Fitting a minibinder to an Lrp family regulator

How can a small helical protein cover a surface where greasy, polar and charged side chains lie close together? Burying hydrocarbon is generally favorable, but a polar group stripped of water needs a new partner. That is the problem posed by this site, formed mainly by a helix and strands of a DNA-binding Lrp family transcriptional regulator from Sphingomonas.

Target sequence: MAQERDKSARALDGFDRAILRLVQADNKMPQRRIGEAVNLSAAAVQRRIAAMEAAGVIARNVAIVDPDAVPLTITSIVEVQLINEHAPTVELARRMFLDTPEVQQCYYVTGGVSFMLVIVTSDMRAYSALTRKLFAEKAFIASYRSLIALDRVKADTSIIIP

Starting minibinder, 93 residues: SHFEESYRRIMEELQPKEEELRPFLSPEDLEEFRRFVRAQLRQLVKYQSAQTGIPPEEIPYEEFSKEDLEKLKENGRAMLEFLKQQAEMRKNQ

The two are predicted to dock like this:
């Protein structure tokens, strides 16, 4: 009760923001090192990180895997057009993309298409098979366009922290 | 350069599939295919350089494993088939 109210009333302060910049770049940085960088004790850093995790400001702690090392050799940016934009159709597509592991990112967008996807597969045969399954075989998909990435110049989940 | 020699050898191996599918592909499709194969080779060169410590520009064709080269060539053949499929979809519009 009081803790929830306090959380909703507080914005991120300058220390929180400095901590976020560091942990986003290196989540294994020891809290003592973070404290030295932002002028807090290790204990204060730990409490702030724990609070930000509890509040969902730090949404997850995960490893970032390089697709090339697996390997997953194909990255495709895909424009998808639905047959219509009625809610049941959009929900069918949304659910299908959410449930497809190869779909790394999925955005419902403006600009004349329905969805933009980032699809990552092991090879081109796997990609071709997936496009048949997700698009050619689905009546609610009107069309799609594949933009096969020639280079993953910048594929990063990091955000700026003002 | 080693890169260009490797590319040339790979493209020679892909030529039968390219000739088979050429009637279905535009000049732009063939250029996309060439760009794709170069990109796949750049990925392989980068990987091989990291594994061996040899600078990327110094890696000769013979340094790549048979397995890695066959995977790259199969991706090339599959890309040609994909481009044909995409061209067919355009004609059915």
């Amino acid at each position: 009760m009081a803790q929830e109210r306090d959380k909703s009333a507080r914005a991120l302060d300058g220390f929180d923001r400095a901590i976020l910049r560091l942990v986003q770049a290196d989540n294994k940085m020891p809290q003592r090192r973070i404290g030295e960088a932002v002028n807090l004790s290790a204990a204060a850093v730990q409490r702030r990180i724990a609070a930000m995790e509890a509040a969902g400001v730090i949404a997850r702690n995960v490893a970032i895997v390089d697709p090339d090392a697996v390997p997953l050799t194909i990255t495709s940016i895909v424009e998808v057009q639905l047959i219509n934009e009625h809610a049941p159709t959009v929900e069918l597509a949304r659910r299908m993309f959410l449930d497809t592991p190869e779909v790394q990112q999925c955005y419902y967008v403006t600009g004349g298409v329905s969805f933009m996807l980032v699809i990552v597969t092991s090879d081109m045969r796997a990609y071709s098979a997936l496009t048949r399954k997700l698009f050619a075989e689905k009546a609610f998909i009107a069309s799609y366009r594949s933009l096969i990435a020639l280079d993953r110049v910048k594929a990063d989940t990091s955000i700026i922290i003002p | 350069s080693h890169f260009e020699e490797s590319y040339r050898r790979i493209m020679e191996e892909l030529q039968p599939k390219e000739e088979e599918l050429r009637p279905f592909l535009s000049p732009e499709d063939l250029e996309e295919f060439r760009r794709f194969v170069r990109a796949q080779l750049r990925q392989l060169v980068k990987y091989q350089s990291a594994q061996t410590g040899i600078p990327p520009e110094e890696i000769p064709y013979e340094e790549f494993s048979k397995e890695d080269l066959e995977k790259l060539k199969e991706n090339g053949r599959a890309m040609l088939e994909f481009l044909k499929q995409q061209a067919e979809m355009r004609k059915n519009q």

Every structure and binding outcome here is computed, with no measurement behind it. Each variant makes swaps in the binder and is compared with the incumbent, the best design so far.

1. In binder helix 2, F36 rests against target I74 and I148; in helix 3, E74 forms a salt bridge with target R125. Do F36L and E74L make this a weaker binder? Prediction: yes, far weaker. No reliable bound arrangement emerges. A smaller hydrophobic side chain and a lost charge pair could both contribute. The start remains the incumbent.

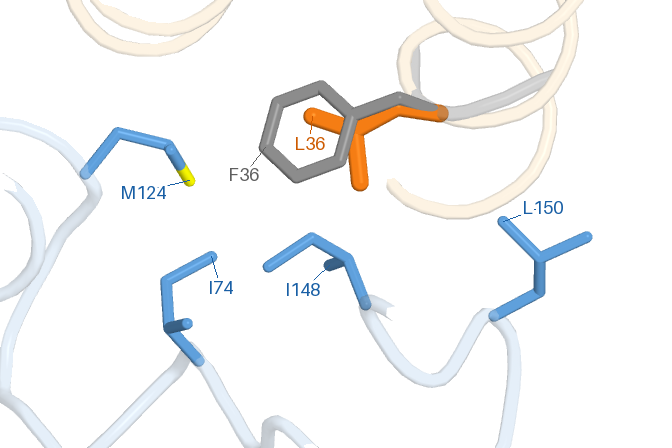
F36L near target I74, M124, I148 and L150, with the old side chain gray, the new one orange and target residues blue. In every panel, a dashed line is a polar contact in that particular model; some don't hold up in repeat predictions, and the text doesn't count them.

2. In helix 3, A78 touches target M124 and R125, while F82 lies against target M124, Y127, S128 and S146. What do A78K and F82Q do to affinity? Prediction: they lower it. Q82 hydrogen-bonds to target S128, T131 and Y144, but K78 brings positive charge near target R125, and the binder's hydrogen bonds to target T73 disappear. These costs may outweigh the new bonds.

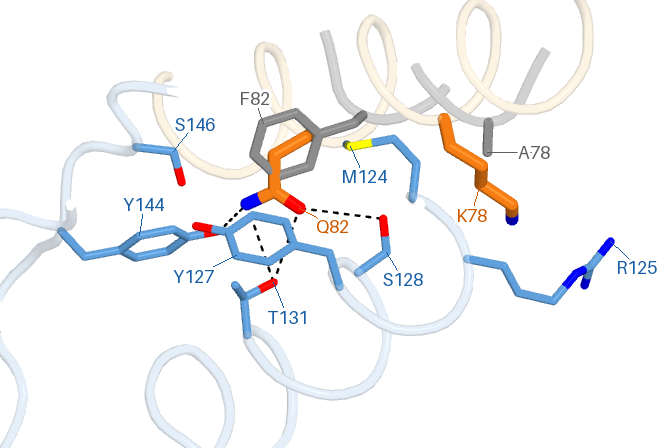
F82Q and A78K beside target M124, R125, Y127, S128, T131 and Y144.

3. Binder N75, in helix 3, hydrogen-bonds to target T73 and the backbone of target M124, a residue that binder M79 also touches. True or false: N75L with M79V would boost affinity? Prediction: false; affinity falls steeply. The binder cannot be placed with confidence. Leucine cannot make those side-chain hydrogen bonds and valine has less reach than methionine, so either may be responsible.

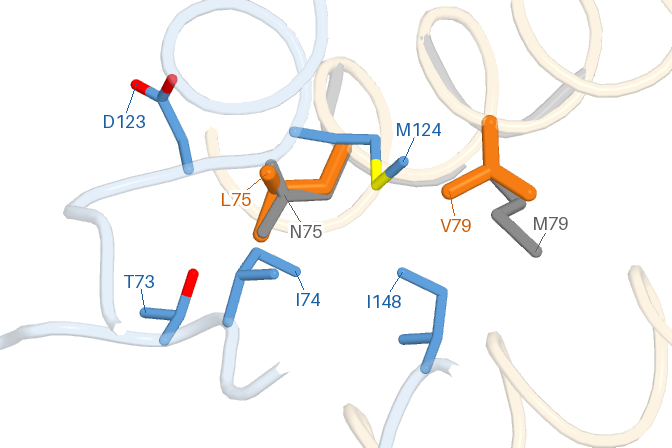
N75L and M79V drawn on the incumbent's pose, near target T73, D123 and M124.

4. Besides making its hydrogen bonds, binder N75 touches target D123, and A78 meets target M124 and R125. Do N75T and A78I weaken binding? Prediction: yes, binding is weaker. I78 keeps alanine's partners, whereas T75 only leans on target M124. The missing hydrogen bonds are a plausible cause, though isoleucine's bulk could also matter.

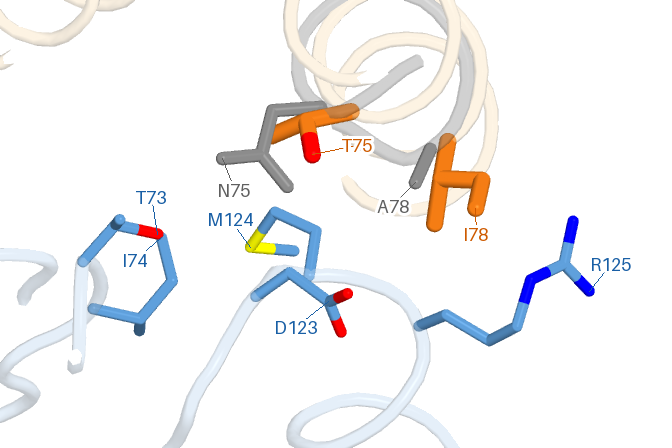
N75T and A78I with target T73, D123, M124 and R125.

5. R35 in helix 2 lies against target L150, and Q85 in helix 3 just grazes target T131, R132 and Y144. What do R35M and Q85E do to affinity? Prediction: they raise it. M35 keeps the L150 contact, and E85 forms a salt bridge with target R132. An uncharged neighbor probably suits the leucine, as an acid suits the arginine, but their contributions cannot be separated. Both swaps pass into the new incumbent.

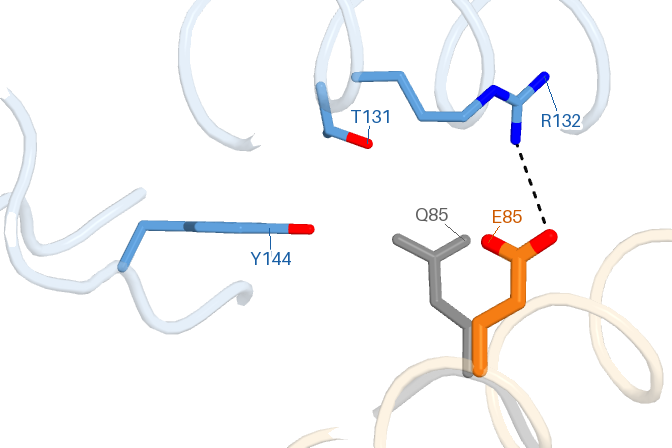
Q85E with target T131, R132 and Y144.

6. A39 in helix 2 touches target L150, and Q86 in helix 3 hydrogen-bonds to target Y144. True or false: A39M with Q86W would strengthen binding? Prediction: false; it weakens greatly. M39 still meets L150, while W86 lies on target Y144 and R145 without the hydrogen bond. New polar links, from binder R42 to the target L150 backbone and binder K46 to target D68, suggest that the added bulk shifts the fit.

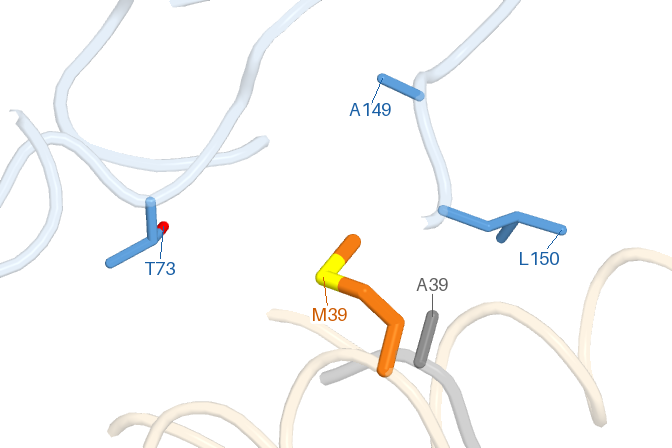
A39M beside target T73, A149 and L150.

7. Binder E74 pairs with target R125, and M89, late in helix 3, rests on target Y144. Do E74D and M89Q make a weaker binder? Prediction: no, binding is about the same. D74 preserves the salt bridge, Q89 scarcely reaches Y144, and binder R77 comes near the like-charged R125. A shorter acid appears adequate here. Neither swap is carried forward from this variant.

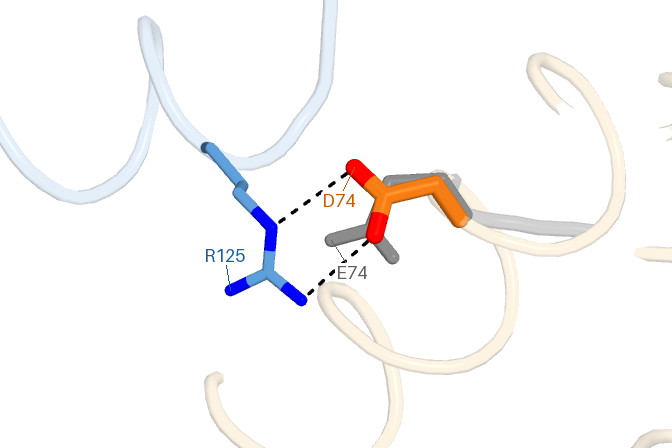
E74D beside target R125.

8. Q43 in helix 2 hydrogen-bonds to target D151, and binder F82 sits among target M124, Y127, S128 and S146. How do Q43M and F82K affect affinity? Prediction: they lower it sharply. Modelling yields no dependable complex. Burying lysine's charge in a partly hydrophobic patch is probably costly, and methionine cannot replace glutamine's hydrogen bond.

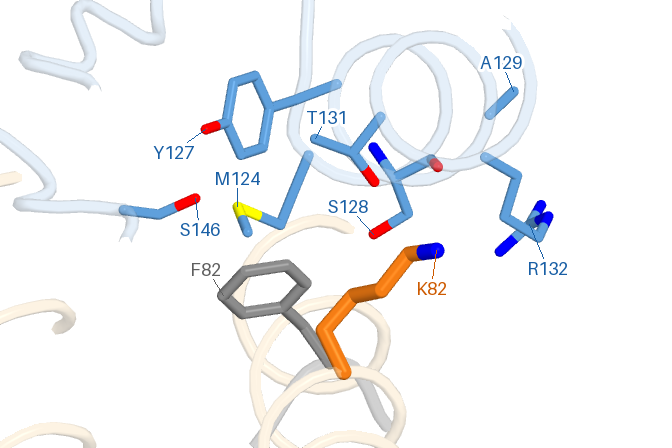
F82K drawn on the incumbent's pose, near target M124, Y127, S128 and R132.

9. Binder F36 nestles against target I74, M124 and I148, while Q43 bonds to target D151. True or false: F36Y with Q43V would raise affinity? Prediction: false; it drops a long way. Y36 retains both isoleucine contacts but loses M124, and V43 gives up D151, only brushing target D68. Binder Q40 also loses its bond to the target T73 backbone. A hydroxyl in greasy surroundings may compound the lost hydrogen bonds.

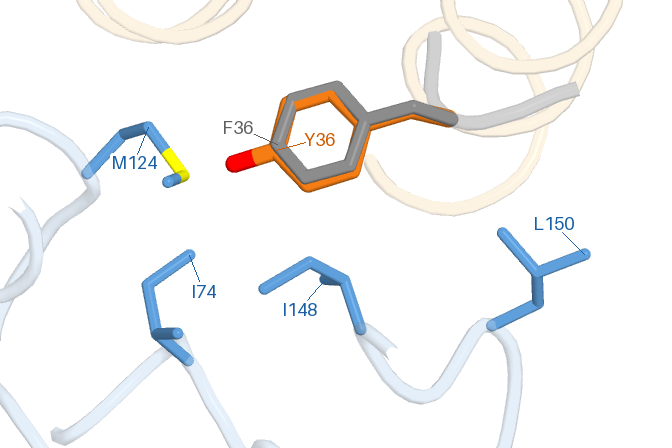
F36Y among target I74, M124, I148 and L150.

10. In helix 3, E81 hardly contacts target R125, while F82 covers target M124, Y127, S128 and S146. Do E81Q and F82L weaken binding? Prediction: yes, by a wide margin. Q81 has no steady partner, and L82 touches target M124, S146 and I148, leaving Y127 and S128. Hydrogen bonds to target T73 also vanish. Leucine's shape may suit the target helix poorly, although removing an acid near R125 could matter too.

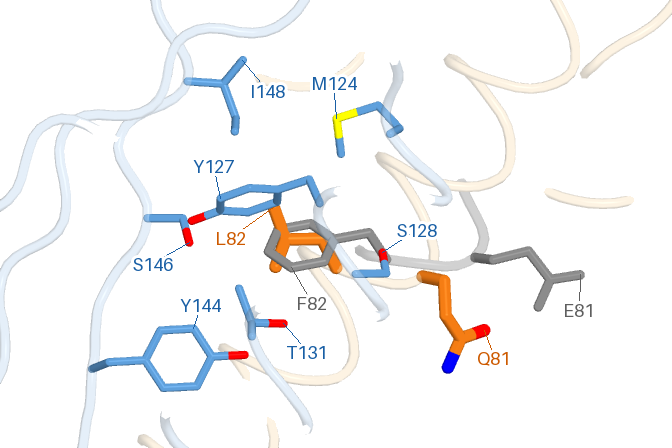
F82L and E81Q with target M124, Y127, S128, S146 and I148.

11. Binder F36 contacts target I74, M124 and I148, and N75 bonds to target T73 and the M124 backbone. True or false: F36W with N75L would improve affinity? Prediction: false; affinity is much lower. No convincing binding position is found. Tryptophan may be too large, and leucine again removes the hydrogen-bonding amide at binder position 75.

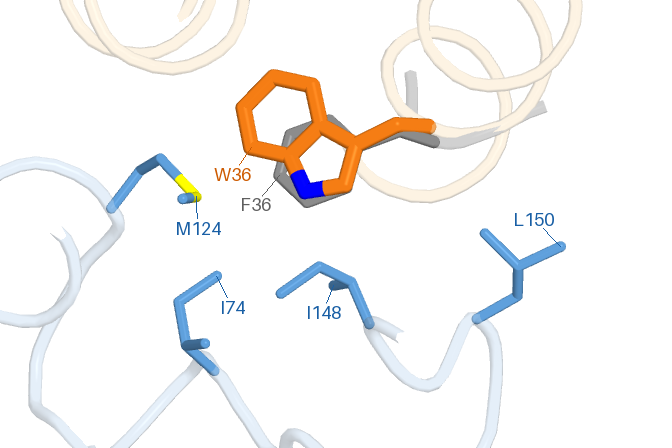
F36W among target I74, M124, I148 and L150.

12. Binder E74 pairs with target R125, and F82 presses on target M124, Y127, S128 and S146. What happens to affinity with E74D and F82V? Prediction: it rises. D74 holds the salt bridge, and V82 keeps the three target helix contacts while exchanging S146 for Y144. Binder E32 gains a salt bridge to target R145 and E85 a hydrogen bond to target T131, though the bonds to target T73 are lost. Compact valine may let the helices settle differently, but neither swap is tested alone. Both join the incumbent.

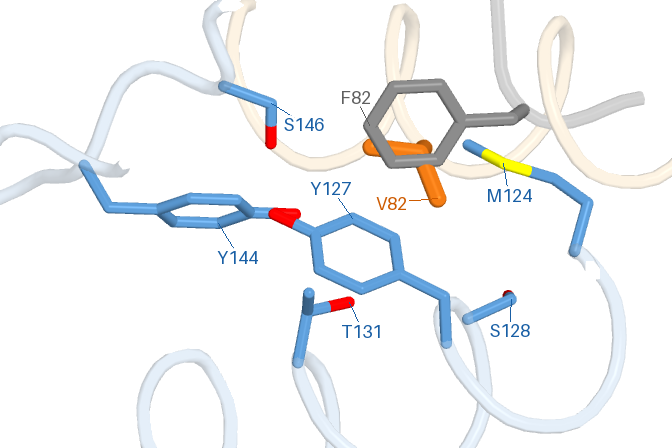
F82V with target M124, Y127, S128, Y144 and S146.

13. Binder M35 leans on target L150, and V82 on target M124, Y127, S128 and Y144. Do M35Q and V82T make a weaker binder? Prediction: yes, much weaker. The bound arrangement becomes uncertain. Both swaps roughly preserve size while adding polarity, which suggests that at least one of these positions depends on hydrophobic contact.

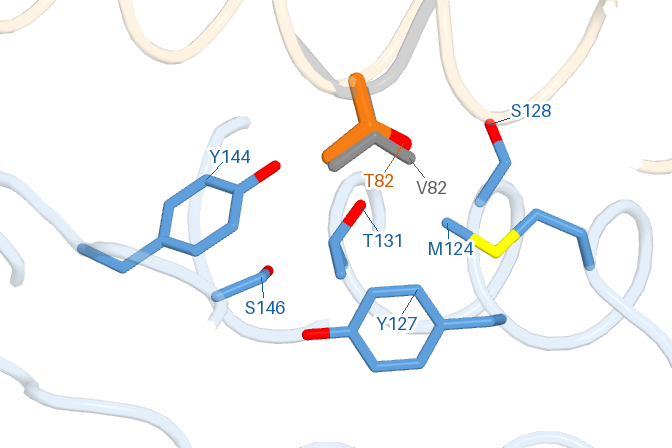
V82T drawn on the incumbent's pose, near target M124, Y127, S128 and Y144.

14. Binder Q86 now touches target Y144 and hydrogen-bonds to target S146, backbone included. Q93, in the binder's terminal loop, bonds to target S143 and the A142 backbone. True or false: Q86M with Q93V would boost affinity? Prediction: false; it falls heavily. M86 lies along target Y144, R145 and S146, and V93 touches target A142. Nonpolar contact seems a poor substitute for hydrogen bonds along this strand.

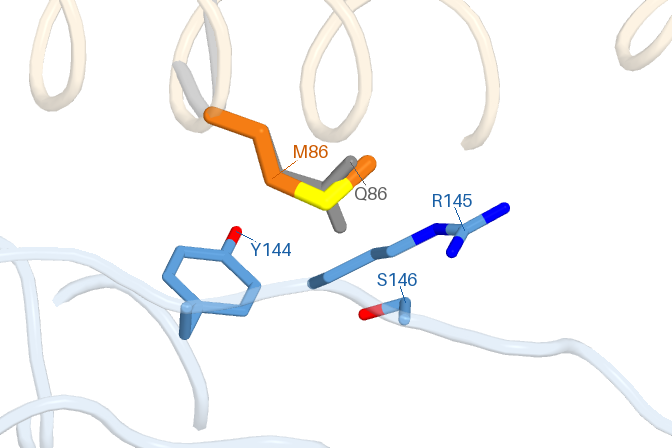
Q86M beside target Y144, R145 and S146.

15. Binder A39 meets target L150, while E85 now hydrogen-bonds to target T131 and Y144 and touches target A136. What do A39I and E85N do to affinity? Prediction: they reduce it greatly. I39 still contacts L150, but N85 only skims target R132 and Y144. Asparagine is probably too short to keep glutamate's bonds, and isoleucine may crowd a space suited to alanine.

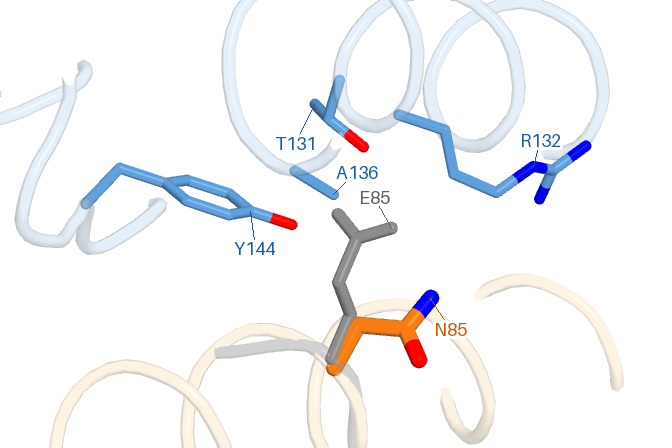
E85N with target T131, R132, A136 and Y144.

16. E32 in helix 2 forms a salt bridge with target R145, and binder E85 bonds to target T131 and Y144. Do E32D and E85Q weaken binding? Prediction: yes, severely. With no trustworthy complex, there are no new contacts to explain so large an effect from such conservative swaps. Reach at binder position 32, charge at 85, or both may matter.

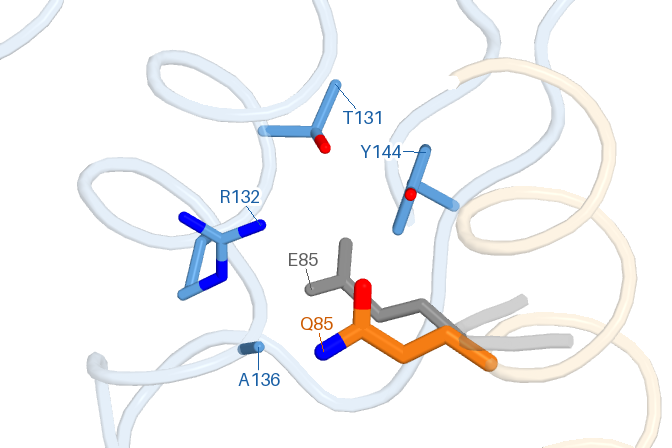
E85Q drawn on the incumbent's pose, near target T131, R132, A136 and Y144.

The best design overall is variant 12, carrying R35M, E74D, F82V and Q85E. It is predicted to bind far better than the start, with a confidently modelled interface.

Final sequence: SHFEESYRRIMEELQPKEEELRPFLSPEDLEEFRMFVRAQLRQLVKYQSAQTGIPPEEIPYEEFSKEDLEKLKDNGRAMLEVLKEQAEMRKNQ

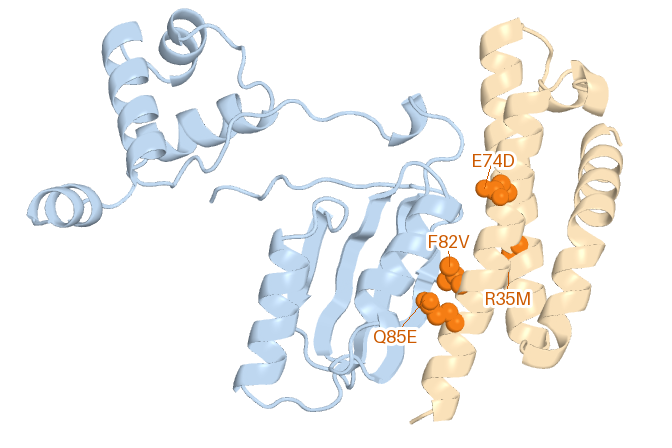
The final complex, with the target pale blue, the binder pale orange and side chains that differ from the start as orange spheres.

What does this target want from a binder? Since the swaps come in pairs, preferences at single positions are inferences. The predictions favor a closely fitted hydrophobic center. On binder helix 2, that means methionine at 35 and a small alanine at 39 against target L150, with phenylalanine at 36 against target I74, M124 and I148. On helix 3, A78, M79 and a compact V82 gather around target M124, while M89 covers the target patch around F135 and Y144.

Around that center, the predictions favor acids at binder positions 32 and 74, facing target R145 and R125, and glutamate at 85, reaching target T131 and Y144. They also favor amides at binder positions 75, 86 and 93, which hydrogen-bond to the target backbone. They weigh against replacing those amides with greasy side chains, altering the ring at 36, adding bulk at 39 or 78, and putting polar or charged groups at 82. Hydrophobicity alone appears insufficient at 82, where the leucine variant also fares poorly, so shape probably matters as well.